# Antibody replacements against the CBM2 domain of endoglucanase A

Our target is the CBM2 domain of Clostridium longisporum endoglucanase A: TTTPTDNEKISITSKINDWGGAYQADFTLKNNTSSDINNWSFKIKKNDIVFTNYWDVKITEENGYYVVTPQAWKTTILANSSIVISIQGTGKVISNFEYKFD

We start from this antibody Fv, its heavy (HC) and light (LC) chains each numbered sequentially: VH: QVQLVESGGGVVRPGRSLRLSCAASGFTLSDYFMNWVRQAPGKGLEWVAYIGFLGNIKYYRDSVKGRFTISRDDSKNTLYLQMNSLRTEDTAVYYCARLRQKIYDGGDPHDAKDVWGLGTTVTVSS VL: DIVMTQSPLSLSVTPGEPASISCRSSQSDVSKYGSIYVDWYLQKPGHSPQLLIYLNSNRASGVPDRFSGSGSGTEYTLKISRVEAEDVGVYYCMQRVLSSLTFGQGTKLEIK

A model of the two together, with the target as the first chain:
Amino acid sequence: TTTPTDNEKISITSKINDWGGAYQADFTLKNNTSSDINNWSFKIKKNDIVFTNYWDVKITEENGYYVVTPQAWKTTILANSSIVISIQGTGKVISNFEYKFD
Amino acid sequence: QVQLVESGGGVVRPGRSLRLSCAASGFTLSDYFMNWVRQAPGKGLEWVAYIGFLGNIKYYRDSVKGRFTISRDDSKNTLYLQMNSLRTEDTAVYYCARLRQKIYDGGDPHDAKDVWGLGTTVTVSS
Amino acid sequence: DIVMTQSPLSLSVTPGEPASISCRSSQSDVSKYGSIYVDWYLQKPGHSPQLLIYLNSNRASGVPDRFSGSGSGTEYTLKISRVEAEDVGVYYCMQRVLSSLTFGQGTKLEIK
């Protein structure tokens, strides 16, 4: 059960390296609970963001958001642990992404 | 002070292998994208490969893909280029470079200045 | 790959006179996303390349203000308002859009 809201279970931080014309964003997803999380997902507000490459995830679009979901080998975040996913983009760099959980 | 020093160049016959090294000082390699750029004698600059700061993201120019491998040893703060199946057209001075990039990591963004090594020479000839 | 084509490939200049080097990209993507992803480098004889101009028009630290970059679309220009003896070497434009980087073929600048 999720007595706290879903955004309290997973925290997301990012590191962005912008080399001009392209960038890489590494998202660290931390499981803040004492139980494993399976089949996580999160959304990133689309704005003018253009993603070009990504690993370990699937990305779809819904209602002005990018919807990020795991590939089969990346579905689990162990209790009190983190995973990192990497996404490359082009164009104007967003210094802080806006996240949403459902 | 920030410095990159390449080594491992030499003279080899076609089909052989060489491993280039690039020792970094004054900064942590794993915080940045790192590049190899080469220059054949009397020719222009040609980008070869880069590696991302996680080490899992690697890109190569088409002419070396499948033959060259960029890698990094974070405990030694050293970048590598493994060059297999060398061809005469791979003859060049090879530079290790941190090209200008900007880092956003939750603190104030900062610009990483351009840094190049002095190069190491690879000659592939019969 | 985006091809960067420089013109002229060789340039001989009297000290104190201006110089201009052009670079044409094969694709407009270098300027598509609100920034212009064209940089300029100088390689002095016997030295490693050094960055002069980044993102079309920004001078790198320590670069004299006689160097300027401009352009849009597929056409870009490096200008030197007054050439000095220390400016000799080979000038390269470079694009850095998407996953790969491409240099122009270089323009050799000599003092007459």
């Amino acid at each position: 059960t999720t007595t706290p809201t879903d955004n309290e279970k997973i925290s997301i931080t990012s590191k962005i390296n912008d080399w001009g014309g392209a960038y890489q964003a590494d998202f660290t997803l931390k499981n803040n609970t004492s139980s494993d999380i399976n089949n996580w997902s999160f959304k990133i507000k689309k704005n003018d963001i253009v993603f070009t490459n990504y690993w370990d995830v699937k990305i779809t679009e819904e209602n002005g958001y990018y919807v990020v979901t795991p590939q089969a080998w990346k579905t689990t975040i162990l209790a009190n642990s983190s995973i990192v996913i990497s996404i490359q983009g082009t164009g104007k760099v967003i210094s802080n992404f806006e996240y949403k959980f459902d | 002070q920030v410095q990159l020093v390449e080594s491992g160049g030499g003279v080899v016959r076609p089909g052989r292998s060489l491993r280039l090294s690039c020792a970094a000082s004054g900064f942590t390699l794993s915080d940045y994208f790192m590049n190899w750029v080469r220059q054949a004698p009397g020719k222009g600059l040609e980008w070869v490969a880069y590696i991302g700061f996680l080490g899992n993201i690697k890109y190569y120019r088409d002419s070396v893909k499948g033959r060259f491998t960029i890698s990094r040893d974070d405990s030694k703060n050293t970048l590598y280029l493994q060059m297999n199946s060398l061809r005469t057209e791979d003859t060049a001075v090879y530079y290790c470079a941190r090209l200008r990039q900007k880092i956003y990591d939750g603190g104030d963004p900062h610009d990483a200045k351009d840094v190049w090594g002095l190069g190491t020479t690879v000659t592939v000839s019969s | 790959d985006i091809v960067m084509t420089q013109s002229p490939l060789s340039l001989s200049v009297t000290p104190g006179e201006p110089a201009s080097i052009s670079c044409r990209s094969s694709q407009s993507d270098v300027s598509k996303y609100g920034s212009i992803y064209v940089d300029w480098y100088l390689q002095k004889p016997g030295h490693s390349p050094q960055l002069l101009i980044y993102l079309n028009s920004n001078r790198a630290s320590g670069v004299p203000d006689r160097f300027s970059g401009s352009g849009s679309g597929t056409e870009y220009t490096l200008k030197i308002s007054r050439v000095e003896a220390e400016d000799v070497g080979v000038y390269y434009c470079m694009q850095r859009v998407l996953s790969s980087l491409t240099f122009g073929q270089g323009t050799k600048l000599e003092i007459k």

None of these antibodies has been made or assayed; every structure and binding effect is a prediction.

## HC F33K, F53W and Y104T

Our first candidate, which alters an aromatic residue in each HC binding loop, ranks far lower than the start. Originally, HC Phe33 lies against target Asn17, Trp19 and Gln24, HC Phe53 against target Lys15, Asn17 and Asp26, and HC Tyr104 against target Ile16, Val93 and Ser95. The candidate cannot be placed reliably, so we have no new contacts to interpret. The start remains our working design.

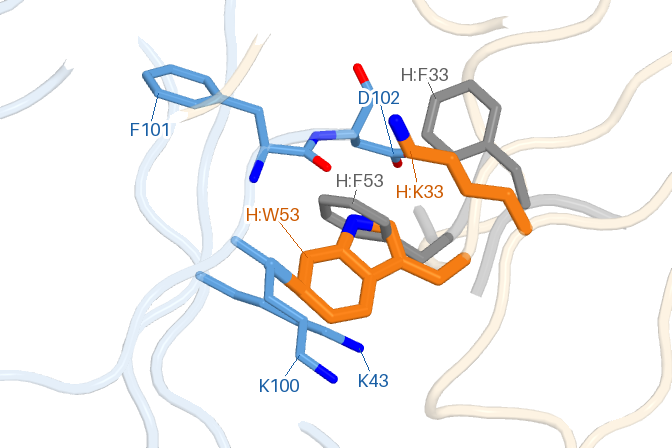
HC F53W and F33K near target Lys43 and Phe101, with the old binder overlaid on the new pose; old side chains are gray, new ones orange and target residues blue. Each close-up shows one of several predicted models, with close polar atoms joined by dashes; the text follows the consensus of the predictions, so the two can differ.

## HC F33H, F53Q and Q101G

This combination is strongly disfavored by the calculation. Two phenylalanines turn polar, and HC Gln101 in CDR-H3 loses the side chain that hydrogen-bonds to target Asn17. Lost packing may contribute, but the new pose is too uncertain to tell.

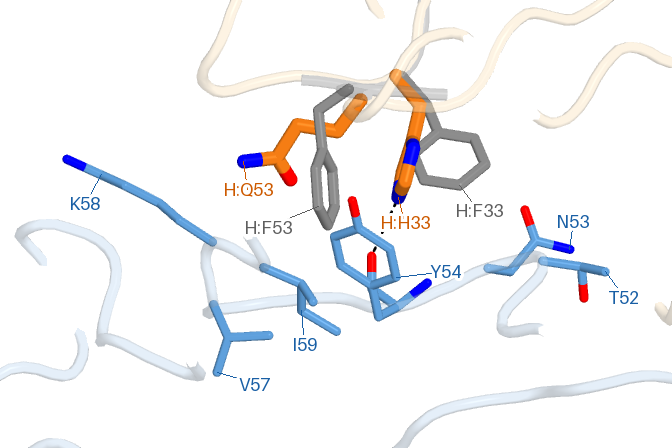
HC F53Q and F33H near target Tyr54 and Val57, old binder overlaid on the new pose.

## HC D31E and R100L, LC Y33S

Here predicted affinity is lower. In CDR-H1, HC Glu31 preserves the salt bridge to target Lys15, while HC position 100 only grazes target Trp19 either way. In CDR-L1, serine keeps the tyrosine's contact with target Gly91 but loses Thr90. Packing also changes elsewhere, so the blame is hard to assign.

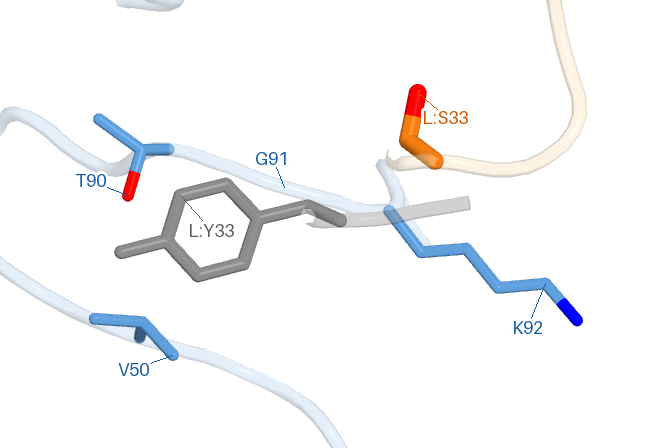
LC Y33S beside target Thr90 and Gly91.

## HC F33M, I57H and I103H

These replacements are expected to hurt badly. In the working design, HC Ile57 in CDR-H2 rests on target Trp55, and HC Ile103 in CDR-H3 on target Asn17. Both become polar rings as HC Phe33 becomes a flexible chain, and no trustworthy pose emerges.

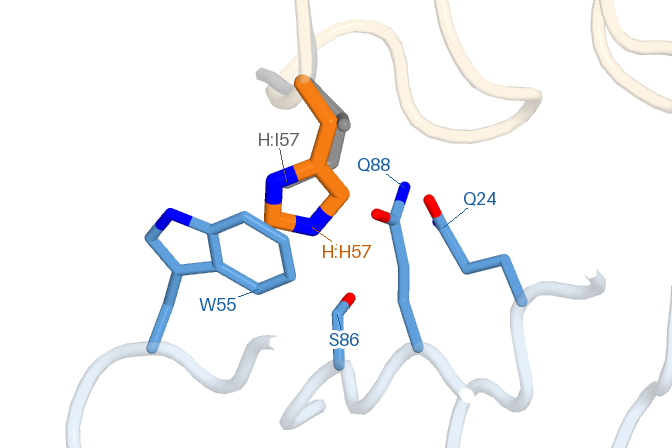
HC I57H with target Gln24, Trp55 and Gln88.

## HC F33A, L54S and Q101D

The candidate ranks lower. HC Ser54 in CDR-H2 turns leucine's packing against target Asp26 into a hydrogen bond, and HC Asp101 retains a bond to target Asn17. Alanine, however, gives up nearly all of HC Phe33's contacts, and the new carboxylate sits beside target Asp18, which may repel it.

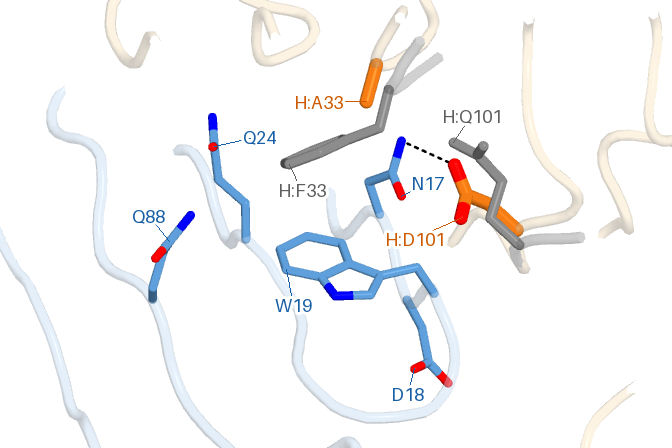
HC Q101D and F33A around target Asn17, Asp18 and Trp19.

## HC F33K and Y104I, LC R96A

This set is predicted to diminish binding sharply. Along with two aromatic rings, we remove LC Arg96 in CDR-L3, which leans on target Trp19 and bonds to its backbone. The modelling cannot say where the altered antibody sits.

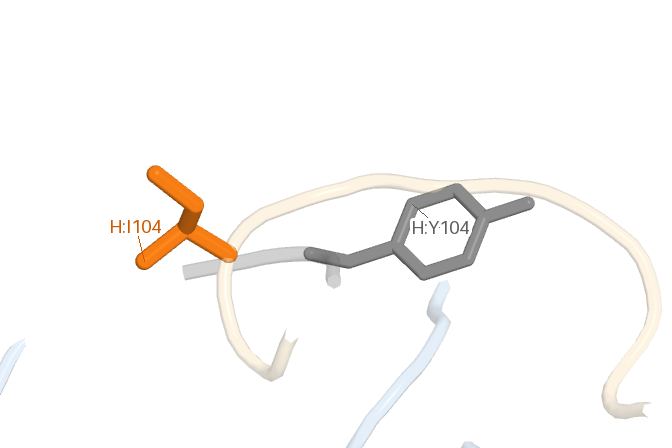
HC Y104I, old binder overlaid on the new pose, with no target residue near enough to draw.

## HC F33K and Y104V

Predicted affinity is again far lower, with no dependable pose. Every candidate with HC Lys33 also lacks HC Tyr104, so we cannot separate the cost of the new charge from that of the missing rings.

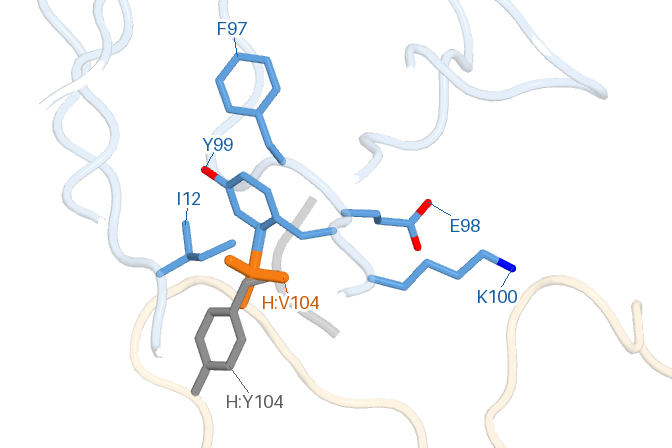
HC Y104V near target Ile12, Phe97 and Tyr99, old binder overlaid on the new pose.

## HC F33G, L54S and G106N

This candidate is strongly favored by the calculation and becomes the working design. HC Gly106 in CDR-H3 has no lasting contact, whereas asparagine lies against target Thr13 and bonds to the backbone of target Ser14 through both backbone and side chain. HC Ser54 offers target Asp26 a hydroxyl, plausibly a better partner for a carboxylate than leucine. Notice that HC Gly33 hardly reaches the target, so the phenylalanine is dispensable in this combination.

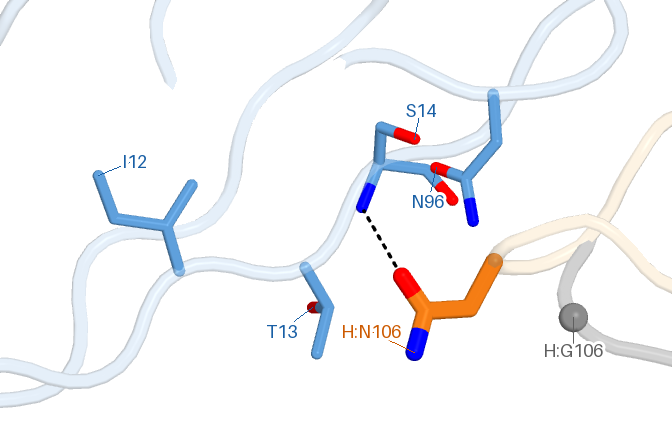
HC G106N alongside target Thr13 and Ser14.

## HC G33N and N106G

The ranking is essentially unchanged, and we keep the working design. The bonds to target Ser14 disappear, while HC Asn33 gains one to target Asn17 and HC Arg100 one to the backbone of target Trp19. These may offset each other, but the result cautions against crediting HC Asn106 alone for the previous gain.

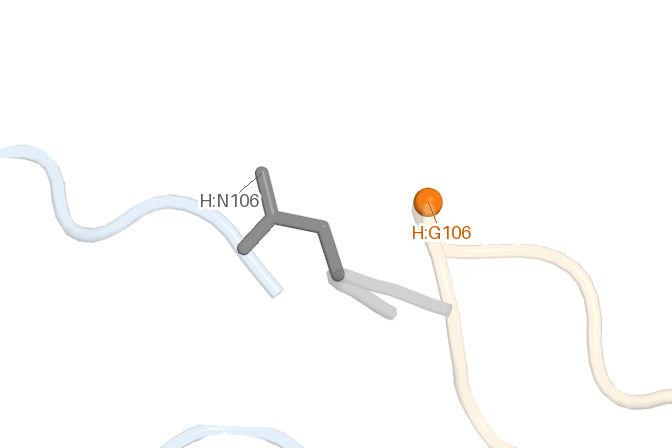
HC N106G, old binder overlaid on the new pose, with no target residue within drawing range.

## HC G33N and F53Y

Together these are expected to hurt. HC Asn33 again bonds to target Asn17, and HC Tyr53 bonds to target Asp26 but gives up phenylalanine's packing with target Lys15 and Ile16. The HC Asp31 salt bridge and the HC Ser54 hydrogen bond also vanish, so the new bonds seem to cost more than they return.

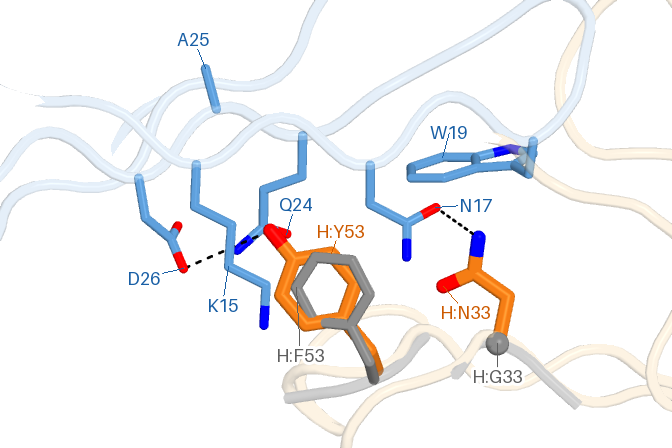
HC F53Y and G33N with target Lys15, Asn17 and Asp26, old binder overlaid on the new pose.

## LC R96W and L98Y

This CDR-L3 pair is predicted to boost binding, and we carry both forward. LC Trp96 takes over arginine's contact with target Trp19. LC Tyr98 exchanges leucine's contact with target Thr90 for Thr52 and Gln88, and its backbone bonds to the latter. Broader aromatic surfaces may help, as may new bonds from HC Asn56 and HC Arg100 to the target backbone.

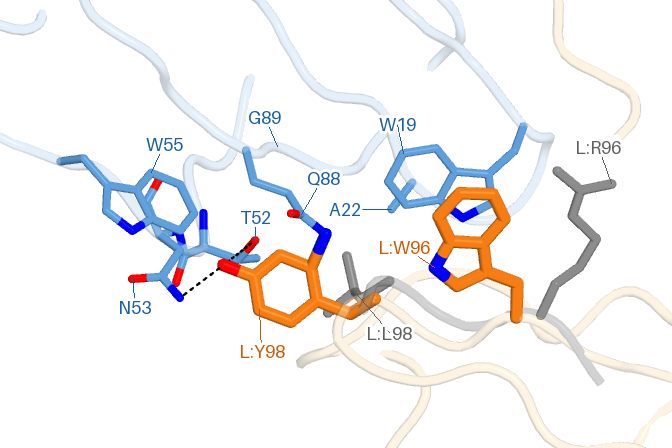
LC L98Y and R96W among target Trp19, Thr52 and Gln88.

## HC Q101S and N106Y

The result ranks far below the working design. HC Ser101 still bonds to target Asn17. HC Tyr106 reaches target Pro4 and keeps the backbone pairing with target Ser14, but lacks asparagine's side-chain bond. HC Arg100 also loses its bond to target Trp19. The bulky ring may fit poorly, though this pair does not isolate it.

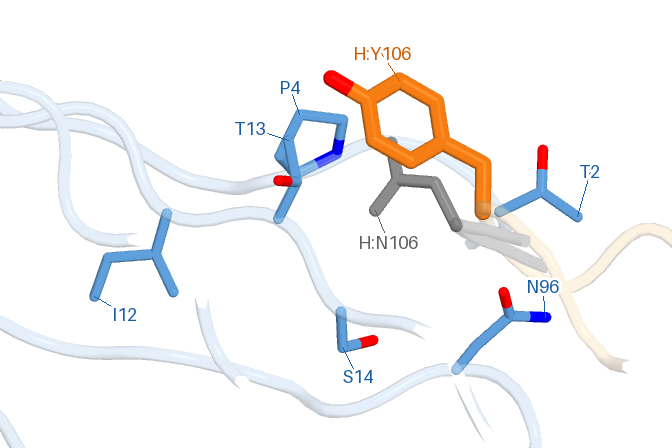
HC N106Y near target Pro4, Thr13 and Ser14.

## HC S30E and Q101Y

Predicted affinity is much lower. HC position 30 in CDR-H1 only brushes target Lys15 before and after. HC Tyr101 touches target Asn17 without glutamine's hydrogen bond, and HC Tyr50 loses its bond to the same residue. Leaving that amide short of partners is a likely cost.

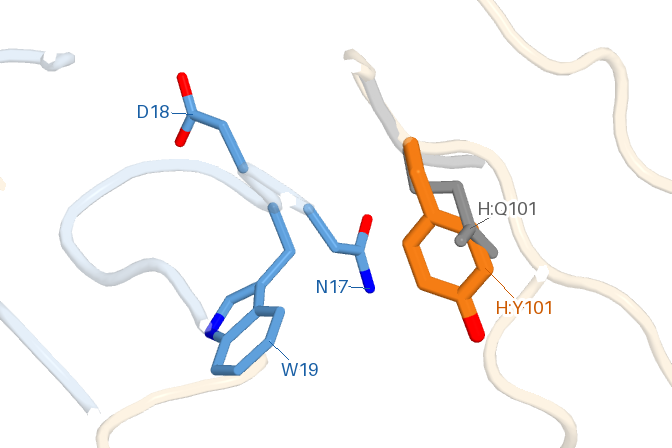
HC Q101Y facing target Asn17, Asp18 and Trp19.

## HC Q101H and K102H, LC Y98Q

The calculation heavily disfavors this candidate. HC His102 preserves the backbone pairing with target Asp18, but HC His101 drops the bond to target Asn17. LC Gln98 leaves target Thr52 and Gln88 for the Gly20–Gly21 loop. The whole pose shifts and the salt bridge to target Lys15 breaks, so several causes are possible.

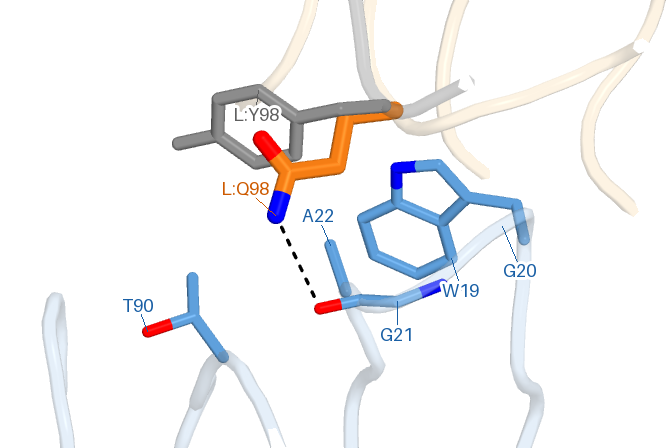
LC Y98Q by target Gly20 and Gly21, old binder overlaid on the new pose.

## HC Q101S and P109E

These CDR-H3 replacements are expected to help, and both enter the working design. HC Ser101 keeps the bond to target Asn17, with its packing now against target Trp19. HC position 109 makes no persistent contact as proline or glutamate, so contacts cannot explain its role. Since serine is acceptable here, its earlier partner, HC N106Y, looks the likelier cause of that pair's fall.

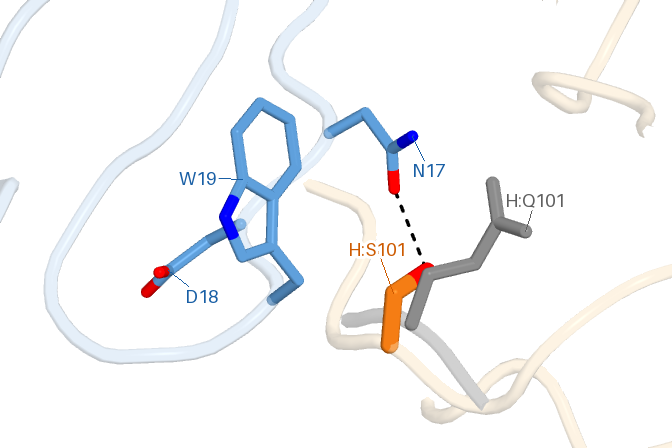
HC Q101S next to target Asn17, Asp18 and Trp19.

## HC D105T, LC W96R and Y98L

This candidate ranks slightly lower. HC position 105 stays at the fringe of target Ser14 and Lys15, and the restored LC residues still meet target Trp19 and Thr52. The small cost may arise elsewhere, since HC Tyr50, HC Tyr59 and HC Arg100 each lose a hydrogen bond while other contacts form.

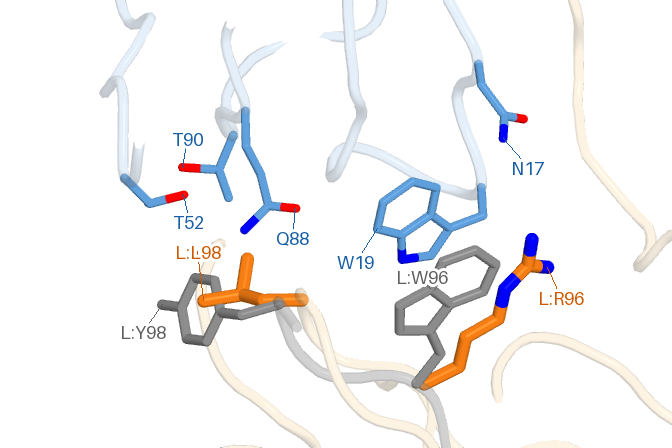
LC Y98L and W96R with target Trp19 and Thr52.

## HC N106D, LC W96R and Y98L

Predicted affinity holds about level, and the working design stays. HC Asp106 reproduces asparagine's contacts with target Thr13 and Ser14. LC Arg96 still covers target Trp19, while LC Leu98 settles on target Gln88 and Thr90 instead of Thr52. The advantage of the LC aromatics thus appears to depend on context.

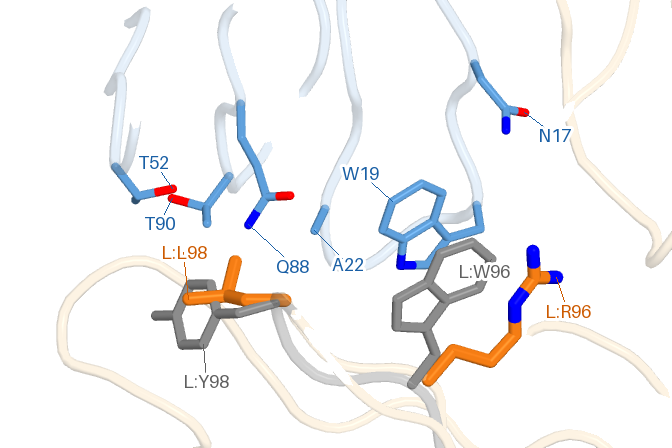
LC Y98L and W96R amid target Trp19, Gln88 and Thr90.

## HC I57L, LC W96R

This pair is predicted to diminish binding, so we leave it aside. HC Leu57 keeps isoleucine's contacts and adds target Gln88, and LC Arg96 adds a bond to the backbone of target Trp19. Losses elsewhere may outweigh these: HC Asn56 and HC Arg100 release the target backbone, and HC Tyr59 leaves target Trp55.

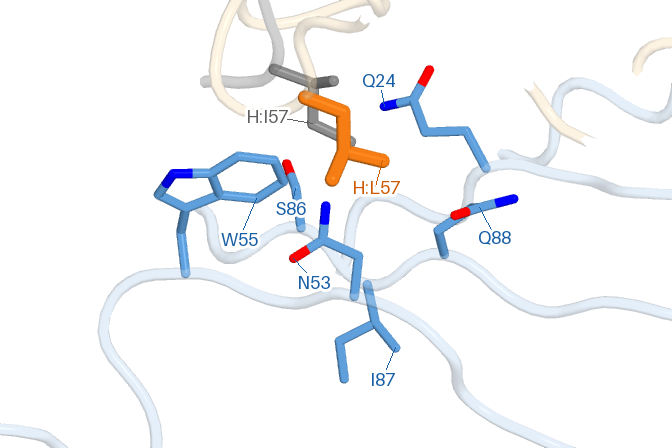
HC I57L against target Gln24, Trp55, Ser86 and Gln88.

## HC F33G, L54S, Q101S, G106N and P109E with LC R96W and L98Y

These replacements define our best design, which ranks far above the start and has a confidently predicted interface: VH: QVQLVESGGGVVRPGRSLRLSCAASGFTLSDYGMNWVRQAPGKGLEWVAYIGFSGNIKYYRDSVKGRFTISRDDSKNTLYLQMNSLRTEDTAVYYCARLRSKIYDNGDEHDAKDVWGLGTTVTVSS VL: DIVMTQSPLSLSVTPGEPASISCRSSQSDVSKYGSIYVDWYLQKPGHSPQLLIYLNSNRASGVPDRFSGSGSGTEYTLKISRVEAEDVGVYYCMQWVYSSLTFGQGTKLEIK

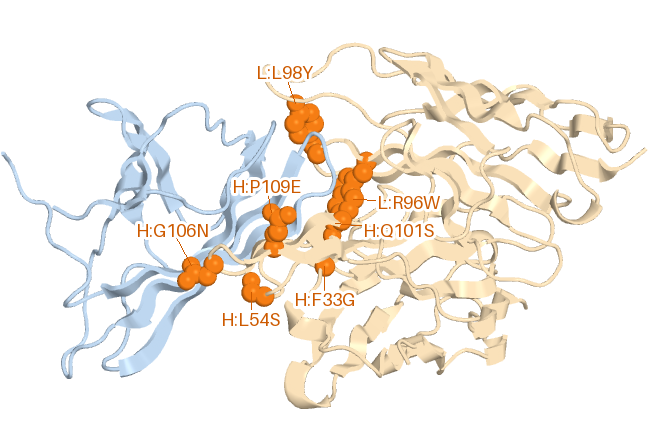
The final complex, target pale blue and binder pale orange, with side chains that differ from the start as orange spheres.

So what does this target want? The predictions favor a CDR-H3 that pairs backbone to backbone with a target strand: HC Lys102 with target Asp18, HC Tyr104 with target Ile16, and HC Asn106 with target Ser14. Asparagine or aspartate at HC position 106 adds a side-chain bond there.

They also favor compact polar partners, HC Ser101 for target Asn17 and HC Ser54 for target Asp26, and an acid at HC position 31 for target Lys15. Larger side chains supply the packing: HC Phe53 over target Lys15 to Asn17, HC Ile57 and HC Tyr59 on target Trp55, LC Trp96 on target Trp19, and LC Tyr98 on target Thr52.

The predictions disfavor candidates that put a ring at HC position 101 or 106, replace HC Phe53 or HC Tyr104, or add a local contact while breaking others nearby. Because the replacements always come in groups, each of these preferences remains an inference.